Biochemist: The target is a lipoyl domain-containing protein from Pseudomonadota: MSAVSLNVDAWKDIDPATEALVDKWLVAEGAAVRAGQVLANVVLVKSNMDVVAPASGRLERILVKPGETFGKGKPIAELKESA

The starting antibody Fv, with heavy (HC) and light (LC) chains each numbered sequentially, is: VH: QVQLVQSGAEVKKPGSSVKVSCKASGGTSSVYAFGWVRQAPGQGLEWVGSVFLSVGVTNYARKFQGRVTITADKSSNIAYMELTSLRFEDTAVYYCAREEYIDYDDDTPGSSIQMVVWGQGTTVTVSS VL: QSALTQPPSASGSPGQSVTISCTGTYNDVDDFDFVSWYQQHAGKVPKLMIFEVNKRLSGVPDRFSGSKSGNTASLTVSGLQAEDEADYYCSSLGDTDEDEVFGGGTKLTVL

The two are predicted to dock like this:
């Protein structure tokens, strides 16, 4: 299992305690995903950002739903990597 | 309605290079990815590679690694595939495809990203 | 080289069902849950029909169905019609670092 997360570099020059908001998921749980594919749109301090798949595989579980927030470094989903 | 229009046919000599363009037009949604697939005369489909536009990630079939470069201009929705050191066996029709999240809309997540819309193909002939 | 094996041809009469197989060599058979099927008529561009084993793209008739058991995926065309005569390709995850691989294709003839 690999964690899907917003790159922590997004918090450069931002209070590290600031939370991001999940705007929407482009794919549902169980979908096949490919490395570099956009999985979710998120907002951090009014900036719209994409969260991409770190590897190819299956999106096993969404941890942070649309409208929920998450802290720096927190996973928003779990990915089962393909072999 | 989304359409993909590819550049015209090319005749090239062995050892040279070719760069095929693919322009996406129509529709209201952003282009997420382009895929490239080729088909030699009388042969099957062969995946060449892809590019994801958000972060510029490219993936190439091992057979083409080192000879292919796939790029995209997000602002114009044009993708390019350049193949170098051409050989006779590179003679083929080269297709681009726009990859889409199936059943995705504003409030409903879709299924996997797939090559849904295809260009008309670009014939590349490698001959002396 | 293709990692996916298809029979080179298949045939059936109008109204019959024909099944086309696609065999991979995945160590984890769940990685073959990403199989797709494409139809290509002579002289035309490929068209996606089925994705994720058994999901039909909108507009694809329900007489086209997909299934998978272990490392073998199947496309079944029921109620065979003359316009179903085409080449059919499966695709799925490629080797390490490759996003996709195609099968060699199956020419379906309607007798």

All structures and binding effects here come from computation rather than measurement.

Is it correct that the variant with S to F at HC position 54 and G to D at HC position 110 outperforms our starting template?

Structural biologist: No, it is predicted to underperform badly. In the template, HC S54 hydrogen-bonds to target D50, and HC G110 forms backbone hydrogen bonds with target L26 and A28. The variant cannot be placed reliably, so the cause stays uncertain.

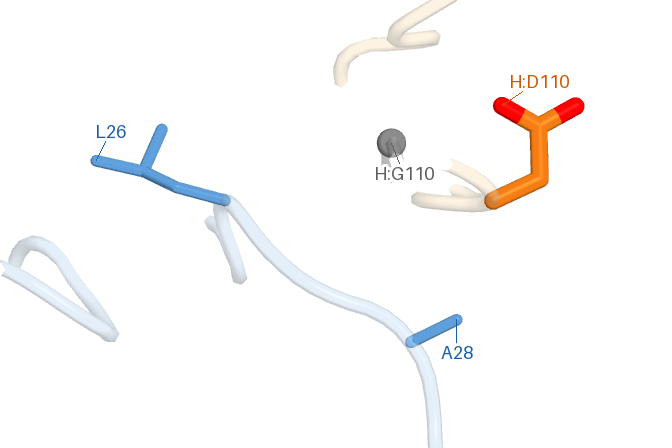
G to D at HC position 110 is shown with target L26 and A28, with the old residue gray, the new orange and the target blue. Only one of the repeated predictions is pictured each time, with dashes for its possible hydrogen bonds; the text counts only contacts that most of the models share.

Biochemist: Do Y to D at HC position 104 and G to S at HC position 110 weaken or strengthen the association?

Structural biologist: They weaken it greatly in the prediction. HC Y104 normally rests against target L26, which HC G110 also grips. Disturbing that patch may be costly, but again no dependable binding geometry emerges. The template stays.

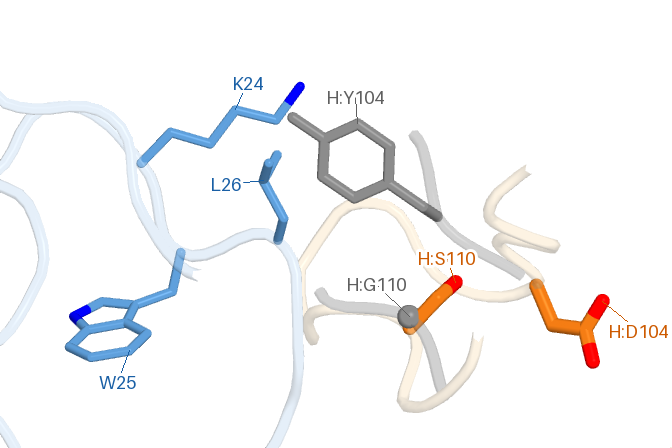
G to S at HC position 110 and Y to D at HC position 104 appear with target K24, W25 and L26.

Biochemist: Could V to T at HC position 55 and Y to L at HC position 101 weaken the interaction?

Structural biologist: Unlikely; they are expected to strengthen it greatly, and this becomes the template. HC T55 trades packing on target V52 for a hydrogen bond to the target G36 backbone. HC L101 keeps target L26 and V27 but gives up Q37 and V38. A small polar group seems to suit one spot and an aliphatic chain the other, though their contributions cannot be separated.

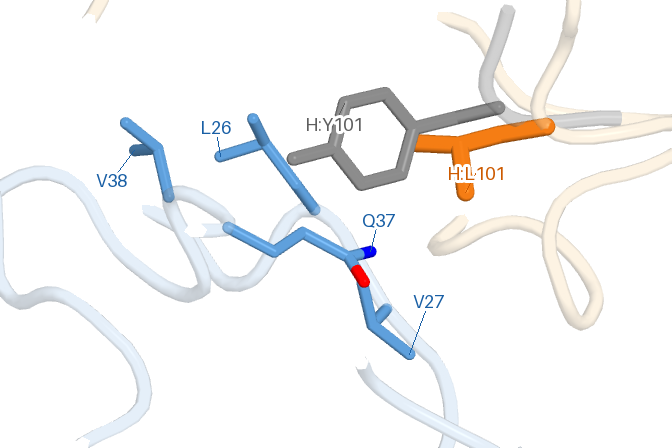
Y to L at HC position 101 appears with target L26, V27, Q37 and V38.

Biochemist: Would it bind better or worse after G to F at HC position 110 and D to Q at LC position 33?

Structural biologist: Neither; predicted binding is similar, so the template stays. HC F110 exchanges its backbone bonds for packing against target G30, and LC Q33 loses the salt bridge to target R58. New contacts from HC S50 and N59 to target R34 may compensate.

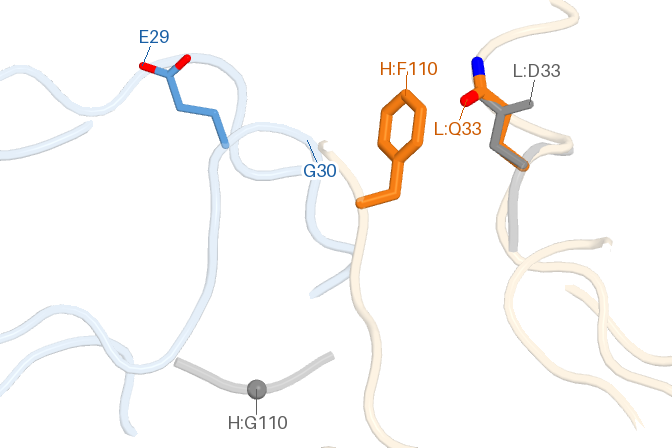
G to F at HC position 110 and D to Q at LC position 33 appear with target E29 and G30, the old binder overlaid on the new pose.

Biochemist: I'm curious whether S to A at HC position 111 and I to W at HC position 113 leave the target bound more firmly.

Structural biologist: No, far less firmly, as modelled. HC 111 still only grazes target A31. HC W113 adds target Q37 to its R34 contact, but neighbouring HC P109 and S112 lose their hold on target W25 and A32, respectively. The bulky ring may displace this loop, CDR-H3.

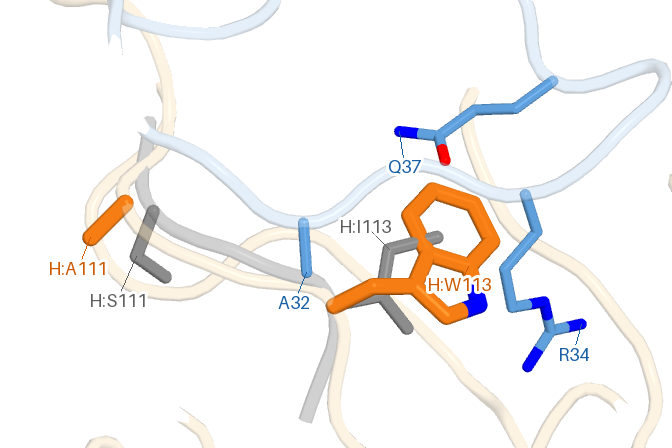
I to W at HC position 113 and S to A at HC position 111 appear with target A32, R34 and Q37.

Biochemist: True or false: with D to N at LC position 30 and D to P at LC position 33, it no longer binds as well as the template.

Structural biologist: False; it is predicted to bind about as well, and the template stays. Both positions lose their bonds to target R58, but LC D31 and F32 pick up that residue, suggesting that CDR-L1 has alternative ways to hold it.

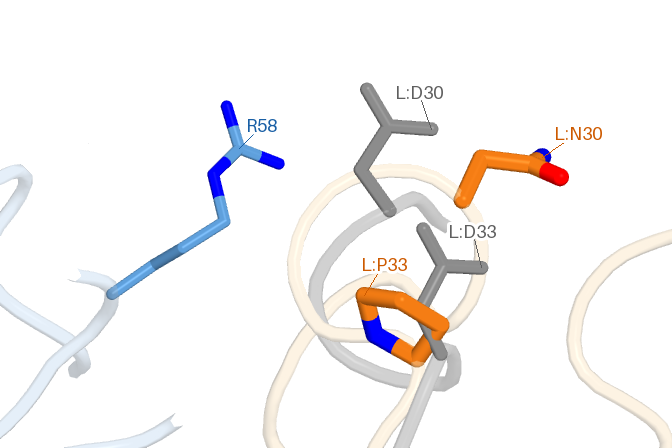
D to N at LC position 30 and D to P at LC position 33 appear with target R58.

Biochemist: Is it fair to say that S to L at HC position 50 with T to R at HC position 55 beats the template?

Structural biologist: No, predicted binding falls far short. HC L50 gains packing on target R34, while LC D99 loses its salt bridge there. HC R55 leaves target G36 for D50 and V52. The new contacts apparently cannot replace the original polar bonds.

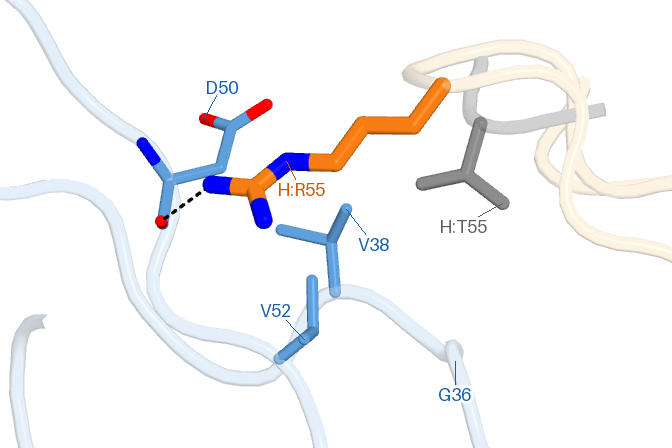
T to R at HC position 55 appears with target G36, V38, D50 and V52.

Biochemist: Do Y to T at HC position 104 and D to F at LC position 31 loosen or tighten the association?

Structural biologist: They are predicted to loosen it. The shorter HC T104 no longer holds target K24 or L26. LC F31 spreads across target R58, K80, E81 and S82, but the salt bridges from LC D28 and D31 to target K80 disappear. An aromatic ring may be a poor exchange for charge pairing here.

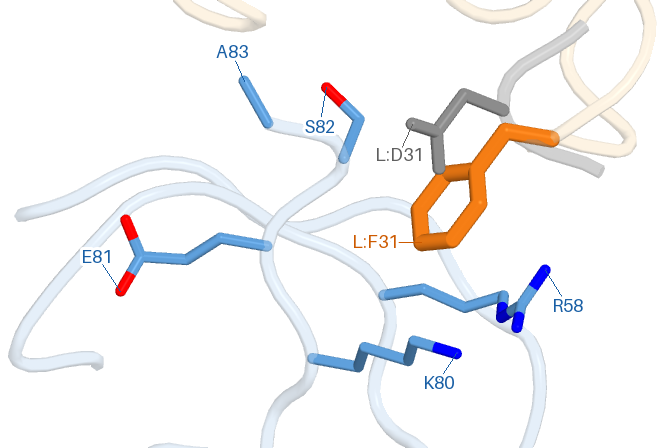
D to F at LC position 31 appears with target R58, K80, E81, S82 and A83.

Biochemist: Could S to N at HC position 111 and L to F at LC position 93 weaken binding?

Structural biologist: Unlikely; this step is expected to strengthen it and gives the new template. Both old residues merely brush the target. Now HC N111 bonds backbone to backbone with target A32, taking over from HC S112, and LC F93 packs against the same alanine. Its small side chain plausibly leaves room for a ring.

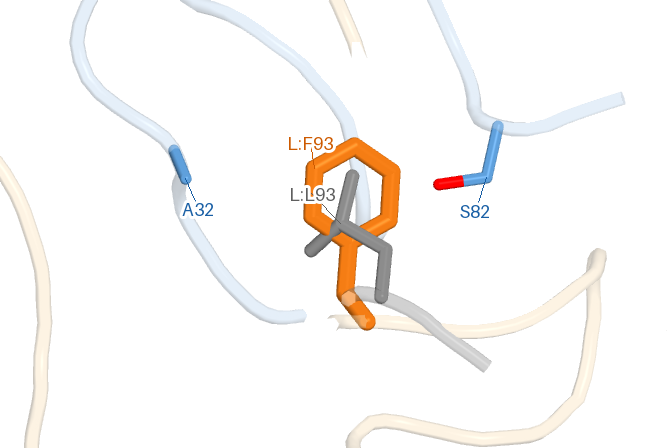
L to F at LC position 93 appears with target A32 and S82.

Biochemist: Would binding be better or worse after D to E at LC position 31 and T to H at LC position 96?

Structural biologist: Worse, the prediction suggests. LC E31 keeps its charge but swaps a salt bridge with target R58 for a backbone hydrogen bond, and LC D28 loses target K80. LC 96 only skims target A83 either way. The acid's length may therefore matter.

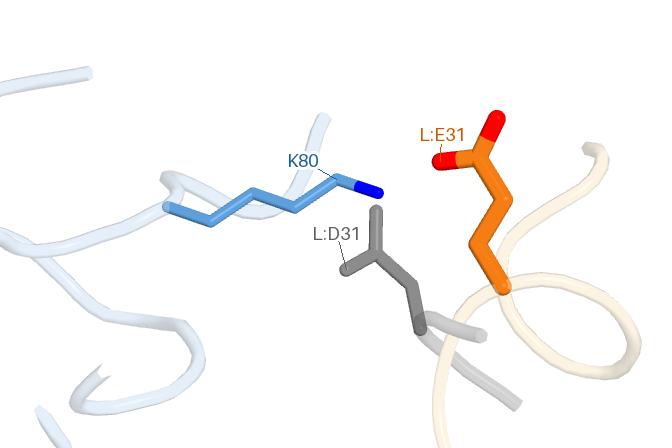
D to E at LC position 31 appears with target K80, the old binder overlaid on the new pose.

Biochemist: I wonder whether N to D at HC position 111 and D to E at LC position 99 give a firmer hold.

Structural biologist: No, the computed hold is far weaker. HC D111 loses the backbone bond to target A32. LC D99, in CDR-L3, forms a salt bridge with target R34 and a hydrogen bond with S56, whereas LC E99 makes no lasting contact. Its extra methylene may misplace the carboxylate, though either replacement could be responsible.

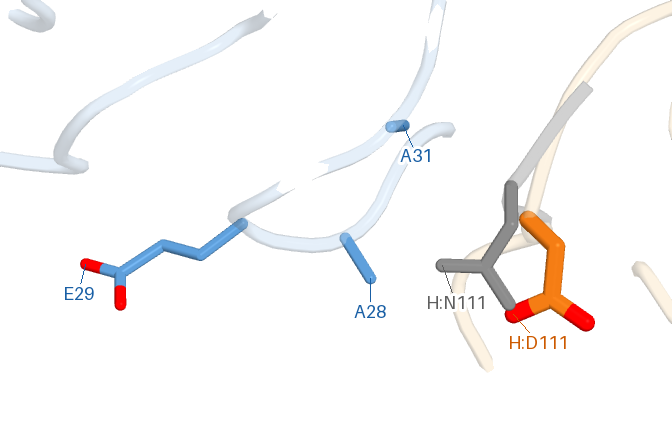
N to D at HC position 111 appears with target A28, E29 and A31.

Biochemist: True or false: V to A at HC position 31 with I to V at HC position 113 binds less well than the template.

Structural biologist: False; predicted binding is on par, and the template stays. HC A31, in CDR-H1, loses contact with target L26, while HC 113 shifts from target Q37 to R34. Trimming these nonpolar side chains seems tolerable.

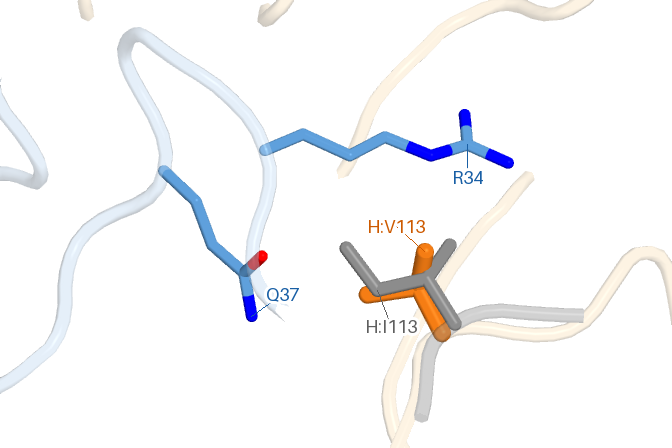
I to V at HC position 113 appears with target R34 and Q37.

Biochemist: Is it correct that I to L at HC position 113 with D to L at LC position 95 outperforms the template?

Structural biologist: Correct, it is predicted to bind better and becomes the template. HC L113 reaches target R34 as well as Q37, perhaps because its branching fits their aliphatic stems. LC 95 goes from grazing the target's tail to no stable contact. LC F93 gains target V33, although HC Y104 loses its contacts and LC E100 its salt bridge.

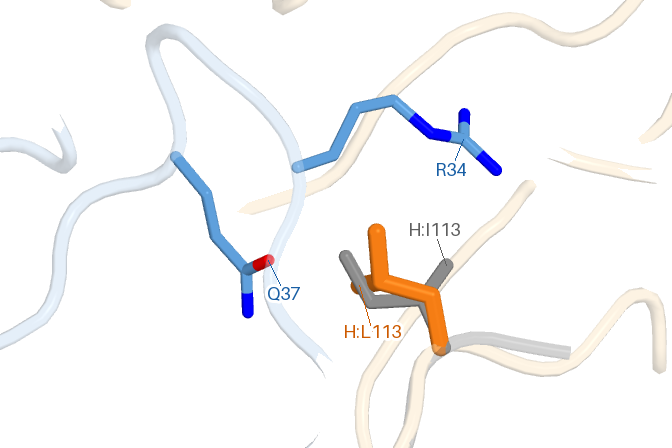
I to L at HC position 113 appears with target R34 and Q37.

Biochemist: Do T to P at HC position 55 and L to V at HC position 101 weaken or strengthen the association?

Structural biologist: They weaken it, as modelled. HC P55 packs against target V52 but cannot donate a hydrogen bond to G36. HC V101 seems too short to pack on target L26 and V27, and HC G110 also loses its bond to target L26.

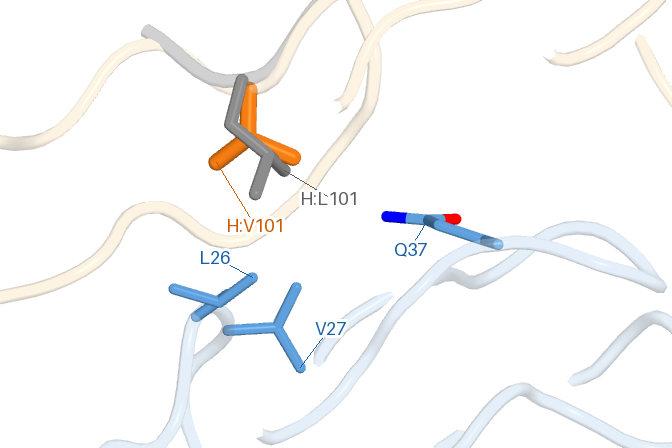
L to V at HC position 101 appears with target L26, V27 and Q37.

Biochemist: Could F to L at HC position 52 and G to S at HC position 110 weaken the interaction?

Structural biologist: Yes, a large loss is predicted. HC L52 still touches target R34, G36 and Q37, but HC S110 loses the backbone bonds to target L26 and A28. HC S50 and N59 also release target R34, so the damage may involve both CDR-H2 and CDR-H3.

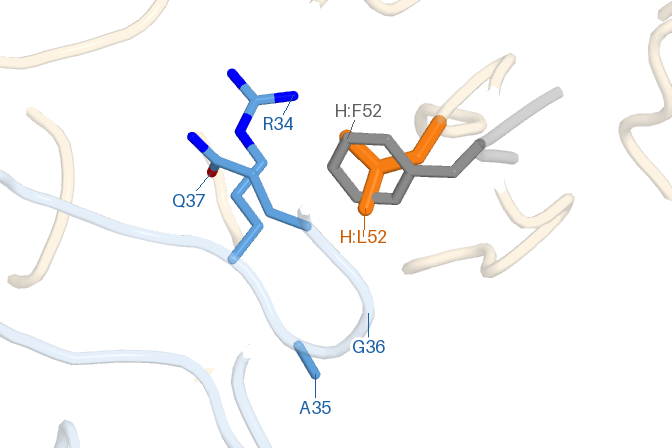
F to L at HC position 52 appears with target R34, A35, G36 and Q37.

Biochemist: Would it bind better or worse after L to D at LC position 95 and D to E at LC position 97?

Structural biologist: Neither; expected binding is similar, and the template stays. LC D95 regains a glancing contact with target A83, which LC 97 brushes before and after. Restoring the aspartate without evident cost hints that HC L113 drove the earlier gain, though this step does not isolate it.

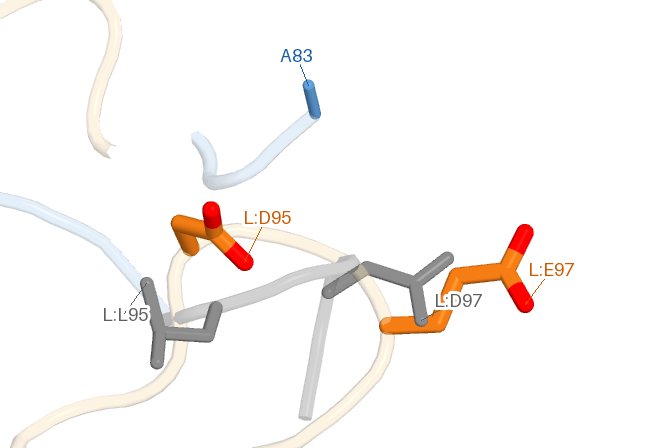
L to D at LC position 95 and D to E at LC position 97 appear with target A83.

Biochemist: I'm curious whether L to N at HC position 101 and G to Q at HC position 110 hold the target more firmly.

Structural biologist: No, less firmly, by prediction. HC N101 replaces packing on target L26 and V27 with a hydrogen bond to the L26 backbone. HC Q110 loses its backbone bonds and scarcely reaches target A31. Polar amides may suit this nonpolar patch poorly.

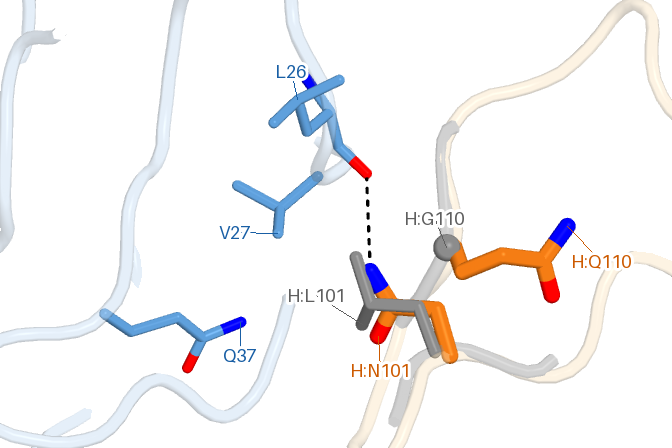
G to Q at HC position 110 and L to N at HC position 101 appear with target L26, V27 and Q37.

Biochemist: Which design is best overall?

Structural biologist: The template carrying HC T55, L101, N111 and L113 with LC F93 and L95. Its interface is confidently modelled, and it is predicted to bind far better than the start: VH: QVQLVQSGAEVKKPGSSVKVSCKASGGTSSVYAFGWVRQAPGQGLEWVGSVFLSTGVTNYARKFQGRVTITADKSSNIAYMELTSLRFEDTAVYYCAREELIDYDDDTPGNSLQMVVWGQGTTVTVSS VL: QSALTQPPSASGSPGQSVTISCTGTYNDVDDFDFVSWYQQHAGKVPKLMIFEVNKRLSGVPDRFSGSKSGNTASLTVSGLQAEDEADYYCSSFGLTDEDEVFGGGTKLTVL

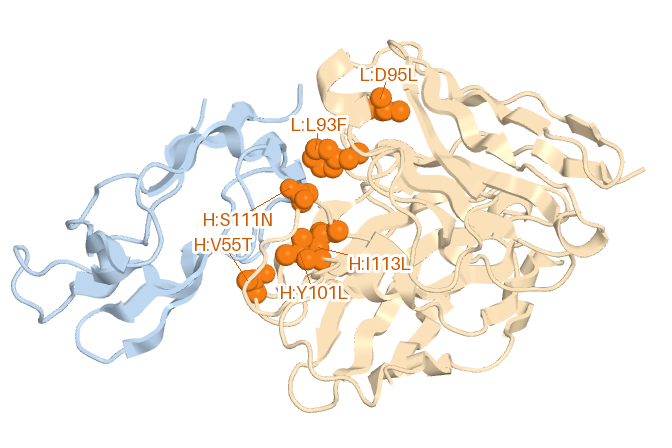
The final complex shows the target in pale blue and the binder in pale orange, with side chains that differ from the start as orange spheres.

Biochemist: What does this target want from a binder?

Structural biologist: Replacements come in pairs, so individual preferences are inferences. The predictions favor surrounding target R34 with acids at HC E99 and LC D99, polar partners at HC S50 and N59, and packing from HC F52 and L113. They favor leucine at HC 101 against target L26 and V27, a small hydrogen-bond donor at HC 55 for target G36, and HC N111 with aromatic LC F93 at target A32.

Glycine is the safest choice at HC 110, although one phenylalanine variant holds level. CDR-L1 aspartates complement target R58 and K80, with latitude at LC 30 and 33. The predictions argue against lengthening the acids at LC 31 and 99, tryptophan at HC 113, arginine or proline at HC 55, and a shorter or polar residue at HC 101.